The target is a CENP-V/GFA domain-containing protein from Gammaproteobacteria: MQTTTGTSPGGNCLCGSCLCGAVTVEIQLPQPASAYAPRRCDCDFCTSRNLQYLSDAKGQLQIHSSRPLQRLRQGSAQAEFLACSQCQTIVAVCYREAEICVGAVNASLLKPGSPFAEAVTVQPRLLAADTKTERWKQLWTPLVVEEGE

The starting nanobody, numbered sequentially along its chain: QVQLVESGGGLVQAGGSLRLSCAASRRVSDLGAMAWFRQAPGKEREFVAKIRAFRGRTTYGDSVKGRFTISRDNAEYLVYLQMDSLKPEDTAVYYCAARSRSNTSYSNDGMNYWGQGTQVTVSS

Here is the predicted structure of the unmutated complex.
Amino acid sequence: MQTTTGTSPGGNCLCGSCLCGAVTVEIQLPQPASAYAPRRCDCDFCTSRNLQYLSDAKGQLQIHSSRPLQRLRQGSAQAEFLACSQCQTIVAVCYREAEICVGAVNASLLKPGSPFAEAVTVQPRLLAADTKTERWKQLWTPLVVEEGE
Amino acid sequence: QVQLVESGGGLVQAGGSLRLSCAASRRVSDLGAMAWFRQAPGKEREFVAKIRAFRGRTTYGDSVKGRFTISRDNAEYLVYLQMDSLKPEDTAVYYCAARSRSNTSYSNDGMNYWGQGTQVTVSS
């Protein structure tokens, strides 16, 4: 009999919520917050919302909402922005393909115990569509969304 | 495309213990969650326990809380259900289940893959 429970990886679990609290996010990271530089897209949609993205392919990301989330698309429309249907806060961007669900969380919603590394600006719109989806599958965090009806 | 095979069922006296195992073709972390359900003759399927990929968090049905423990092995291909202080009411076919990571259901019943089941009989 296996008596050891699969212990939660001891690492860093960061929590946050949308502005109104109806949507919660949790991300388990294999490294401390200081090892991560959130990524900031310089497009108008992301800059107007101060969106910063954080992910680790070896981590785990959980989003919980008692109500359906709002889903928005931008650019090539291959990924979805997940938003609270009440306060419109963008909590994450996600990509789903068959059995795959990966995402990058809005780091501005997280409360790390120590500061993240300085954010870096990225321009994903300059990449070809196939290149973007393969990069997301490699860089983004395995994601579970639990949402109500 | 996900195979789940239960084992460890059998006959046990009331007050006894039994451990069920579920061998999965995918890791819990790749599936998002795995769970146990049970169904007694003439009754609806009942949620028993769930273990999530996220931090190994567990959820239990009210009727088994405090008596049953769900766990996984380090490789995450095996999920166990340790059943202690068994009662005749626990007699049922026990099913291993797993979700798809693309499934967004809030409900504990939001499972996409199911095993064939293993019989547990608790004698009074």

Every structure and binding outcome here is computed; none is measured.

Does p.Asp30Leu, at a CDR1 position with no consistent target contact, enhance predicted affinity over the starting design?

No, it diminishes it, and the starting design remains the running best. The variant cannot be placed reliably on the target, which the contacts do not explain.

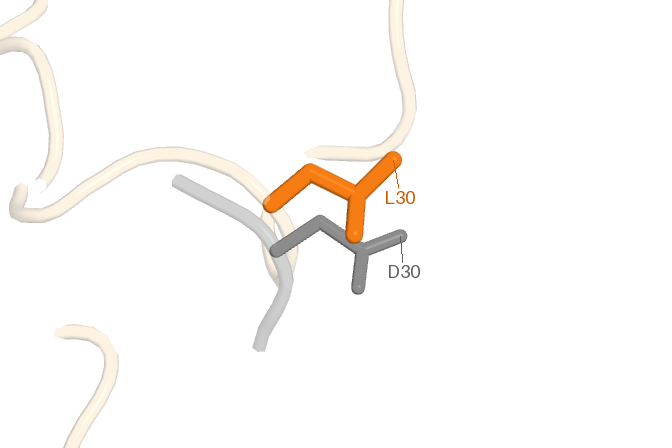
Close-up of p.Asp30Leu, old side chain gray and new orange, with no target residue (blue in other close-ups) near enough to draw. In every panel, a dashed line is a polar contact in that particular model; the description keeps to bonds found in a majority of the models.

The binder's Arg52 forms a salt bridge with target Glu146, its Arg55 contacts target Cys13 and Gln60, and its Thr104 contacts target Val145 and Glu147. Should I expect p.Arg52Tyr/p.Arg55Ile/p.Thr104Ile to leave binding intact, or change it?

Expect a large change for the worse. No convincing complex forms. Lost charges and hydrogen bonds may be responsible, though no substitution can be singled out.

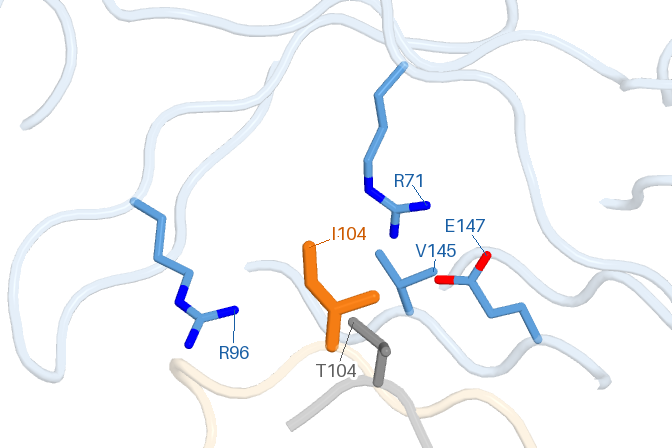
Close-up of p.Thr104Ile with target Arg71, Arg96, Val145 and Glu147.

Binder Tyr106, in CDR3, hydrogen-bonds to target His64, rests against Glu146 and pairs backbones with Glu147. Is the predicted effect of p.Arg52Ser/p.Tyr106Gly, which also replaces the CDR2 arginine bridging to Glu146, positive, negative, or null?

Strongly positive, and both substitutions enter the running best. Ser52 only grazes target Gln62 and Val144, while Gly106 keeps the backbone bond. Smaller side chains may let the loops settle against the target strand, but their contributions cannot be separated.

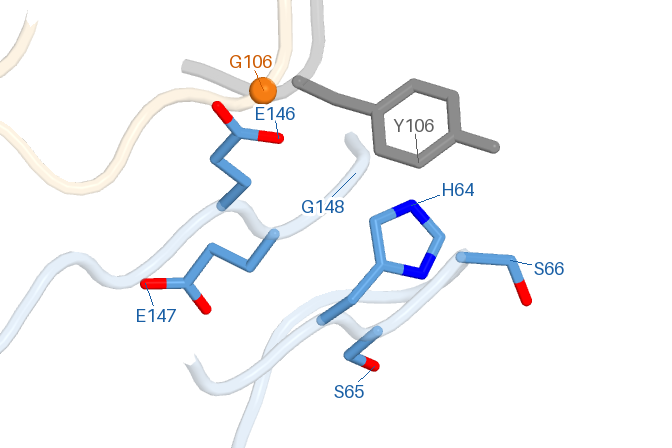
Close-up of p.Tyr106Gly with target His64, Ser65, Glu146 and Glu147.

Binder Phe54 lies across target Glu26, Gln60, Leu61, Gln62 and Val144. In CDR3, Ser105 brushes target Val145 to Glu147, and Tyr113 hydrogen-bonds to target Glu99. Does p.Phe54Trp/p.Ser105Asn/p.Tyr113Trp enhance predicted affinity?

No, it greatly diminishes it. The binding mode becomes uncertain, perhaps because tryptophan crowds the phenylalanine's site or lacks the tyrosine's hydroxyl.

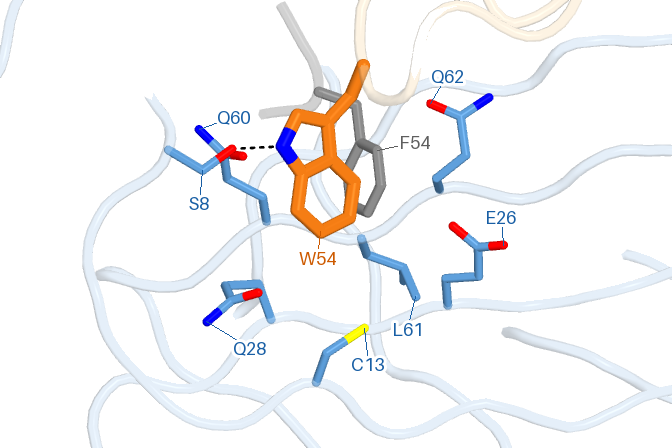
Close-up of p.Phe54Trp with target Glu26, Gln60, Leu61 and Gln62.

Binder Arg99 forms a salt bridge with target Glu146, and Thr104, beside the lightly engaged Ser105, hydrogen-bonds to target Arg71 and Glu147. Should I expect p.Arg99Leu/p.Thr104Phe/p.Ser105Trp to change binding?

Yes, predicted binding is far worse, with no dependable placement. Hydrophobic replacements probably leave these charged target residues without partners.

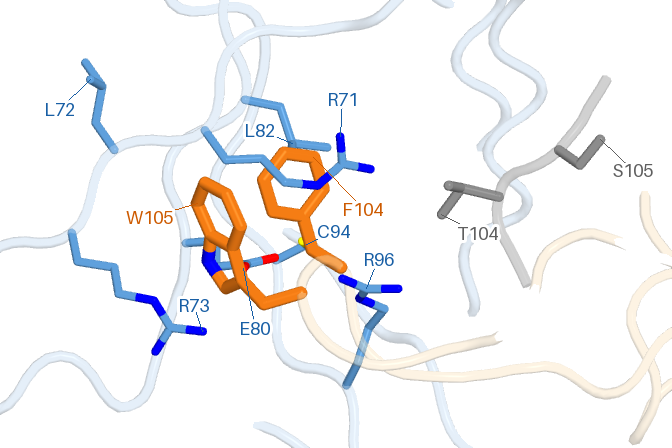
Substitutions p.Thr104Phe/p.Ser105Trp overlaid on the earlier pose, with target Arg71, Arg73 and Arg96.

Binder Ser102 hydrogen-bonds to target Arg96 and the Ala98 backbone. Is the predicted effect of p.Arg99Lys/p.Ser102Arg, which also alters a partner of target Glu146, positive, negative, or null?

Strongly negative, and the interface is unresolved. Lysine keeps the charge but may miss arginine's geometry, while arginine may not fit the serine's space.

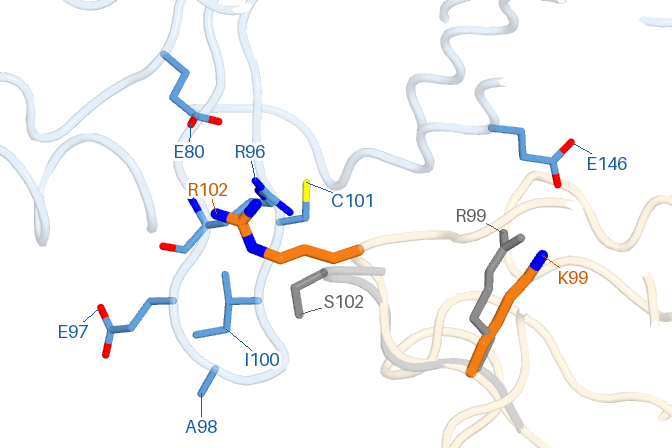
Substitutions p.Arg99Lys/p.Ser102Arg overlaid on the earlier pose, with target Arg96, Ala98 and Glu146.

Arg101 in CDR3 leans on target Cys101 and hydrogen-bonds to the target's Leu143 backbone. Does p.Arg101Phe enhance predicted affinity?

No, it falls sharply, and no credible complex emerges. This lone substitution suggests that the hydrogen bond matters, since a phenyl ring cannot donate one.

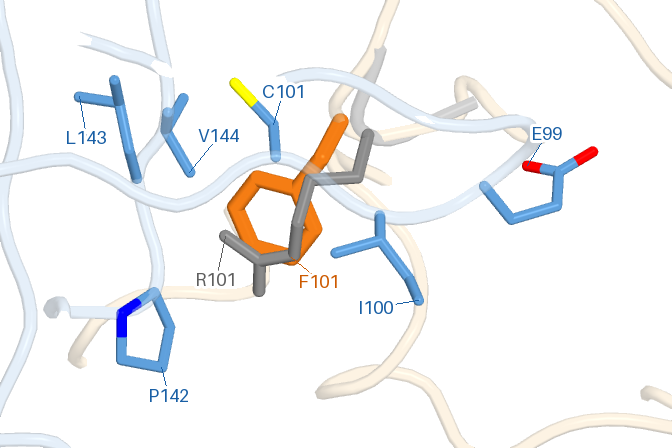
Substitution p.Arg101Phe overlaid on the earlier pose, with target Cys101, Pro142 and Leu143.

Should I expect p.Arg99Tyr/p.Arg101Tyr, replacing the arginines that hold target Glu146 and Leu143, to leave binding intact?

No, expect it to be much worse. The nanobody has no settled position. Tyrosine can donate a hydrogen bond, but probably cannot replace arginine's charge and flexible reach.

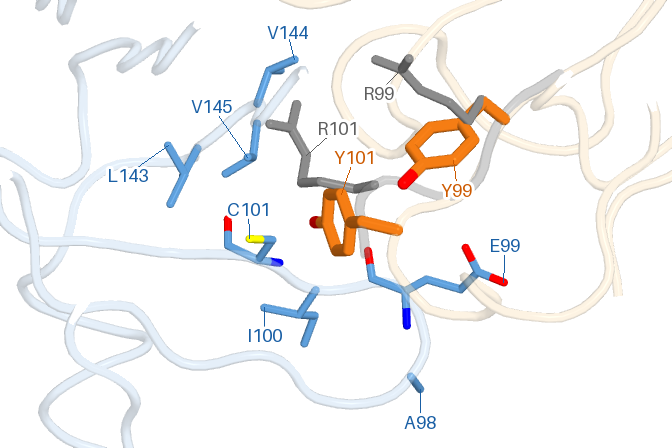
Substitutions p.Arg99Tyr/p.Arg101Tyr overlaid on the earlier pose, with target Leu143, Val144 and Val145.

Binder Arg101 and Ser102 bond to the target backbone at Leu143 and Ala98. Is the computed effect of p.Arg101Asn/p.Ser102Glu positive, negative, or null?

Heavily negative, with no trustworthy contacts to inspect. Asparagine may be too short, and glutamate may be repelled by target Glu97 and Glu99.

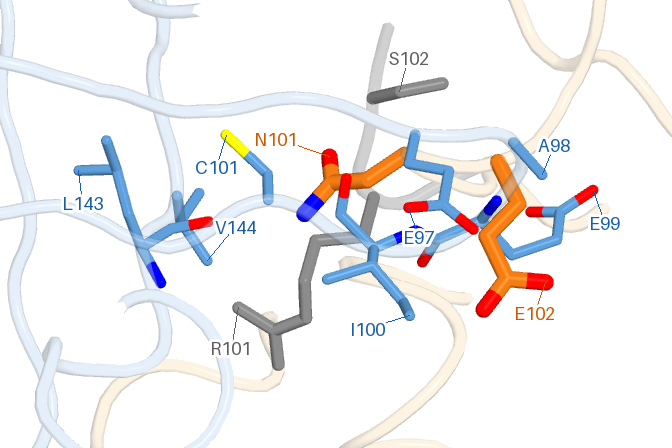
Substitutions p.Arg101Asn/p.Ser102Glu overlaid on the earlier pose, with target Glu97, Ala98, Glu99 and Leu143.

Gly110 in CDR3 makes no lasting contact with the target. Does p.Gly110Ala enhance predicted affinity?

Yes, and it joins the running best. Alanine makes no lasting contact either, so the interface offers no explanation. It may stiffen the loop.

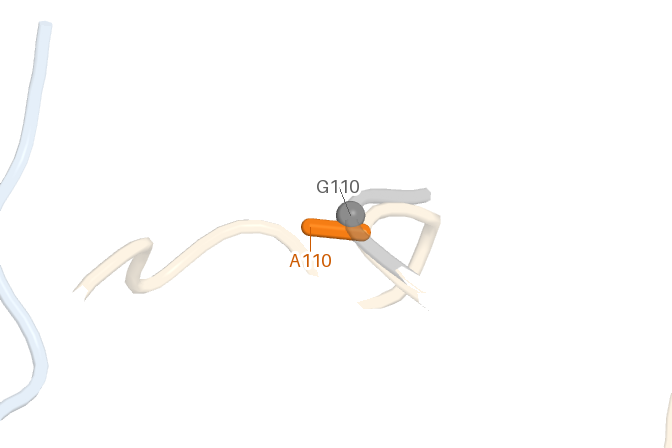
Close-up of p.Gly110Ala, with no target residue near enough to draw.

In CDR2, Phe54 covers the patch around target Leu61, Arg55 contacts target Cys13, Gln28 and Gln60, and Thr58 has no regular partner. Should I expect p.Phe54Tyr/p.Arg55Thr/p.Thr58Gln to change binding?

Yes, the prediction is far worse, and the docking is uncertain. Threonine probably cannot reproduce arginine's hydrogen bond to Gln28, and tyrosine's hydroxyl may disturb the packing.

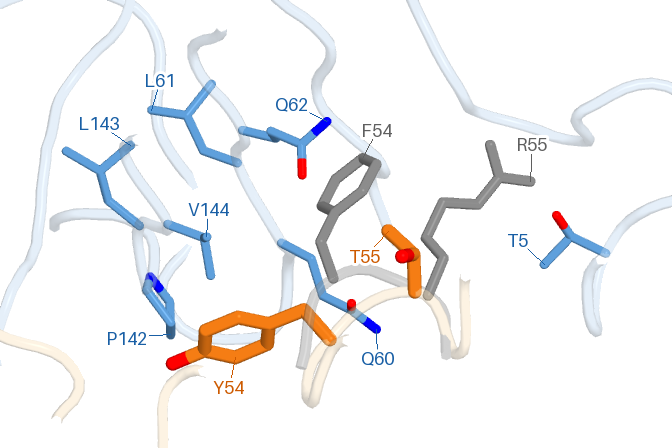
Substitutions p.Phe54Tyr/p.Arg55Thr overlaid on the earlier pose, with target Gln60, Leu61 and Gln62.

In CDR1, Asp30 and Leu31 skim target Glu99, and Gly32 skims target Val144. Is the predicted effect of p.Asp30Asn/p.Leu31Phe/p.Gly32Ala positive, negative, or null?

Positive, and all three pass into the running best. Ala32 nestles against Val144, Asn30 still skims Glu99, and Phe31 has no stable contact. Binder Arg99 gains a hydrogen bond to the target's Val145 backbone. The added methyl, or less repulsion near Glu99, could account for the gain.

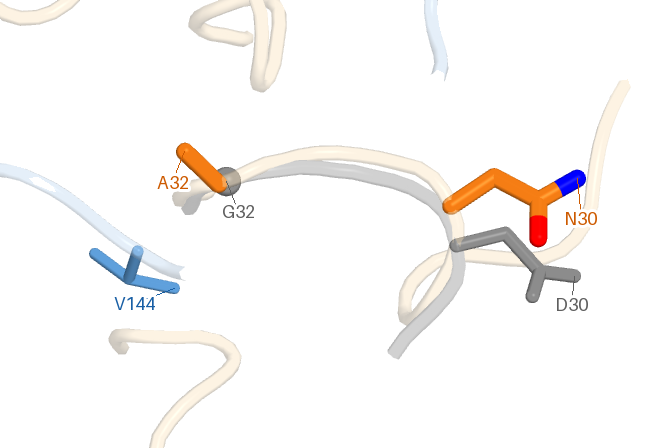
Close-up of p.Asp30Asn/p.Gly32Ala with target Val144.

With binder Asn30 just reaching target Glu99 and binder Ala32 against target Val144, does p.Asn30Arg/p.Ala32Val enhance predicted affinity?

No, it drops steeply, leaving no clear binding mode. Valine may overfill the space beside Val144, although the arginine could also be responsible.

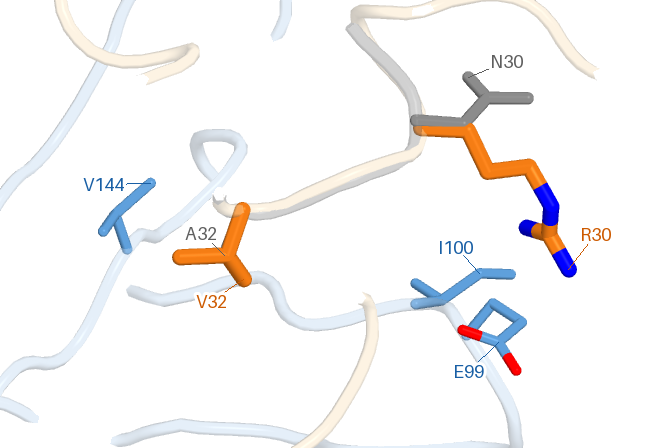
Substitutions p.Asn30Arg/p.Ala32Val overlaid on the earlier pose, with target Glu99, Ile100 and Val144.

Binder Arg101 hydrogen-bonds to target Leu143, Thr104 to target Arg71 and Glu147, and Tyr113 to target Glu99. Should I expect p.Arg101Lys/p.Thr104Asn/p.Tyr113His to leave binding intact?

No, expect a large loss, with the complex poorly defined. All three replacements can hydrogen-bond, which suggests that length and geometry matter beyond polarity.

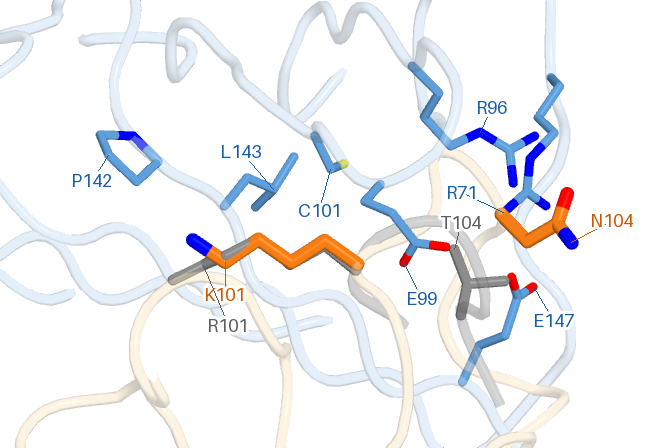
Substitutions p.Arg101Lys/p.Thr104Asn overlaid on the earlier pose, with target Arg71, Leu143 and Glu147.

Is the predicted effect of p.Arg101Trp, replacing the donor to the target's Leu143 backbone, positive, negative, or null?

Strongly negative, without a reliable placement. Tryptophan has a donor, but its rigid ring probably cannot present it where arginine does.

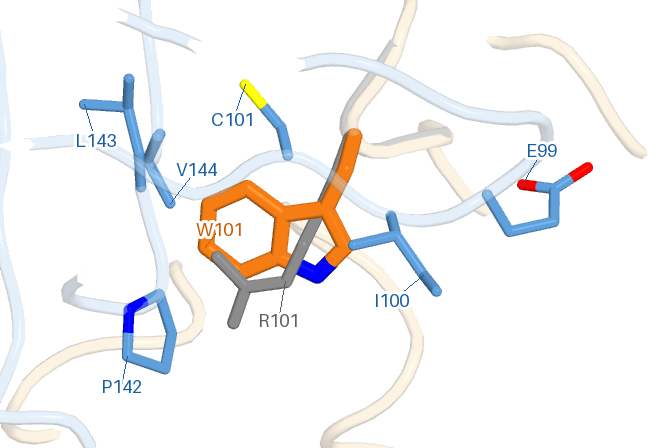
Substitution p.Arg101Trp overlaid on the earlier pose, with target Cys101, Pro142 and Leu143.

Binder Gly106 pairs backbones with target Glu147. Does p.Gly106Gln enhance predicted affinity over the running best?

No, it diminishes it. Gln106 hydrogen-bonds to the target's Ser65 backbone and lies along Glu146 to Gly148, but its backbone pairing disappears. The binder also loses bonds from Lys50, Arg99 and Ser102 to target Glu146, Val145 and Arg96, respectively. Accommodating a side chain here may shift the wider interface.

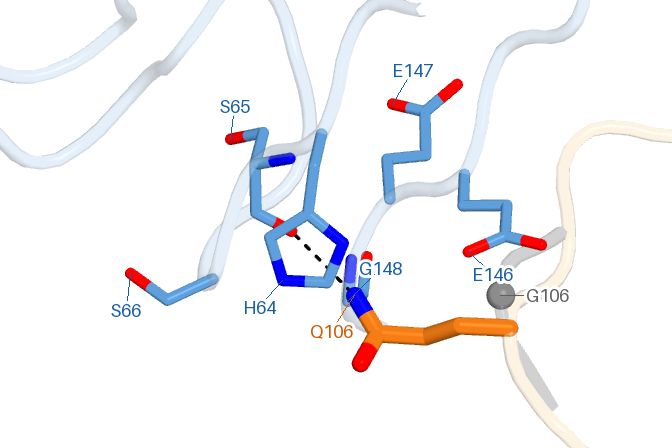
Close-up of p.Gly106Gln with target Ser65, Glu146, Glu147 and Gly148.

The best design overall, predicted to bind far better than the start, carries p.Asp30Asn/p.Leu31Phe/p.Gly32Ala/p.Arg52Ser/p.Tyr106Gly/p.Gly110Ala: QVQLVESGGGLVQAGGSLRLSCAASRRVSNFAAMAWFRQAPGKEREFVAKISAFRGRTTYGDSVKGRFTISRDNAEYLVYLQMDSLKPEDTAVYYCAARSRSNTSGSNDAMNYWGQGTQVTVSS

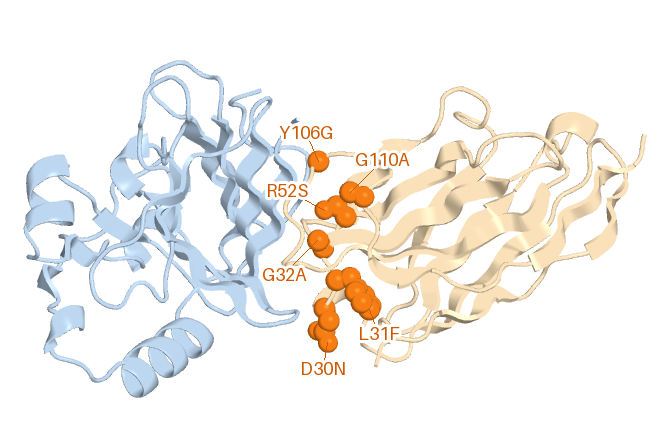
The final complex, with the target pale blue, the binder pale orange and side chains that differ from the start as orange spheres.

The predictions favor a polar CDR3 that grips the target strand from Leu143 to Glu147. On the binder, that means arginine at 99 for target Glu146, arginine at 101 for the Leu143 backbone, and Thr104 and Gly106 pairing backbones with Glu147. Binder Ser102 and Tyr113 offer hydroxyls to the target loop at Ala98 and Glu99.

In CDR2, the favored design lays Phe54 over target Gln60 to Gln62, while its Lys50, Arg55 and Arg57 reach target Glu146, Gln28 and Glu26. Small residues are favored at binder positions 32, 52, 106 and 110, though changes at 32 and 52 appear only in combinations.

The predictions argue against replacing binder Arg101, adding bulk at 106 or placing leucine at 30. With less certainty about individual positions, they also disfavor enlarging Phe54 or exchanging the polar contacts of Arg99, Ser102, Thr104 and Tyr113, even for chemically similar side chains.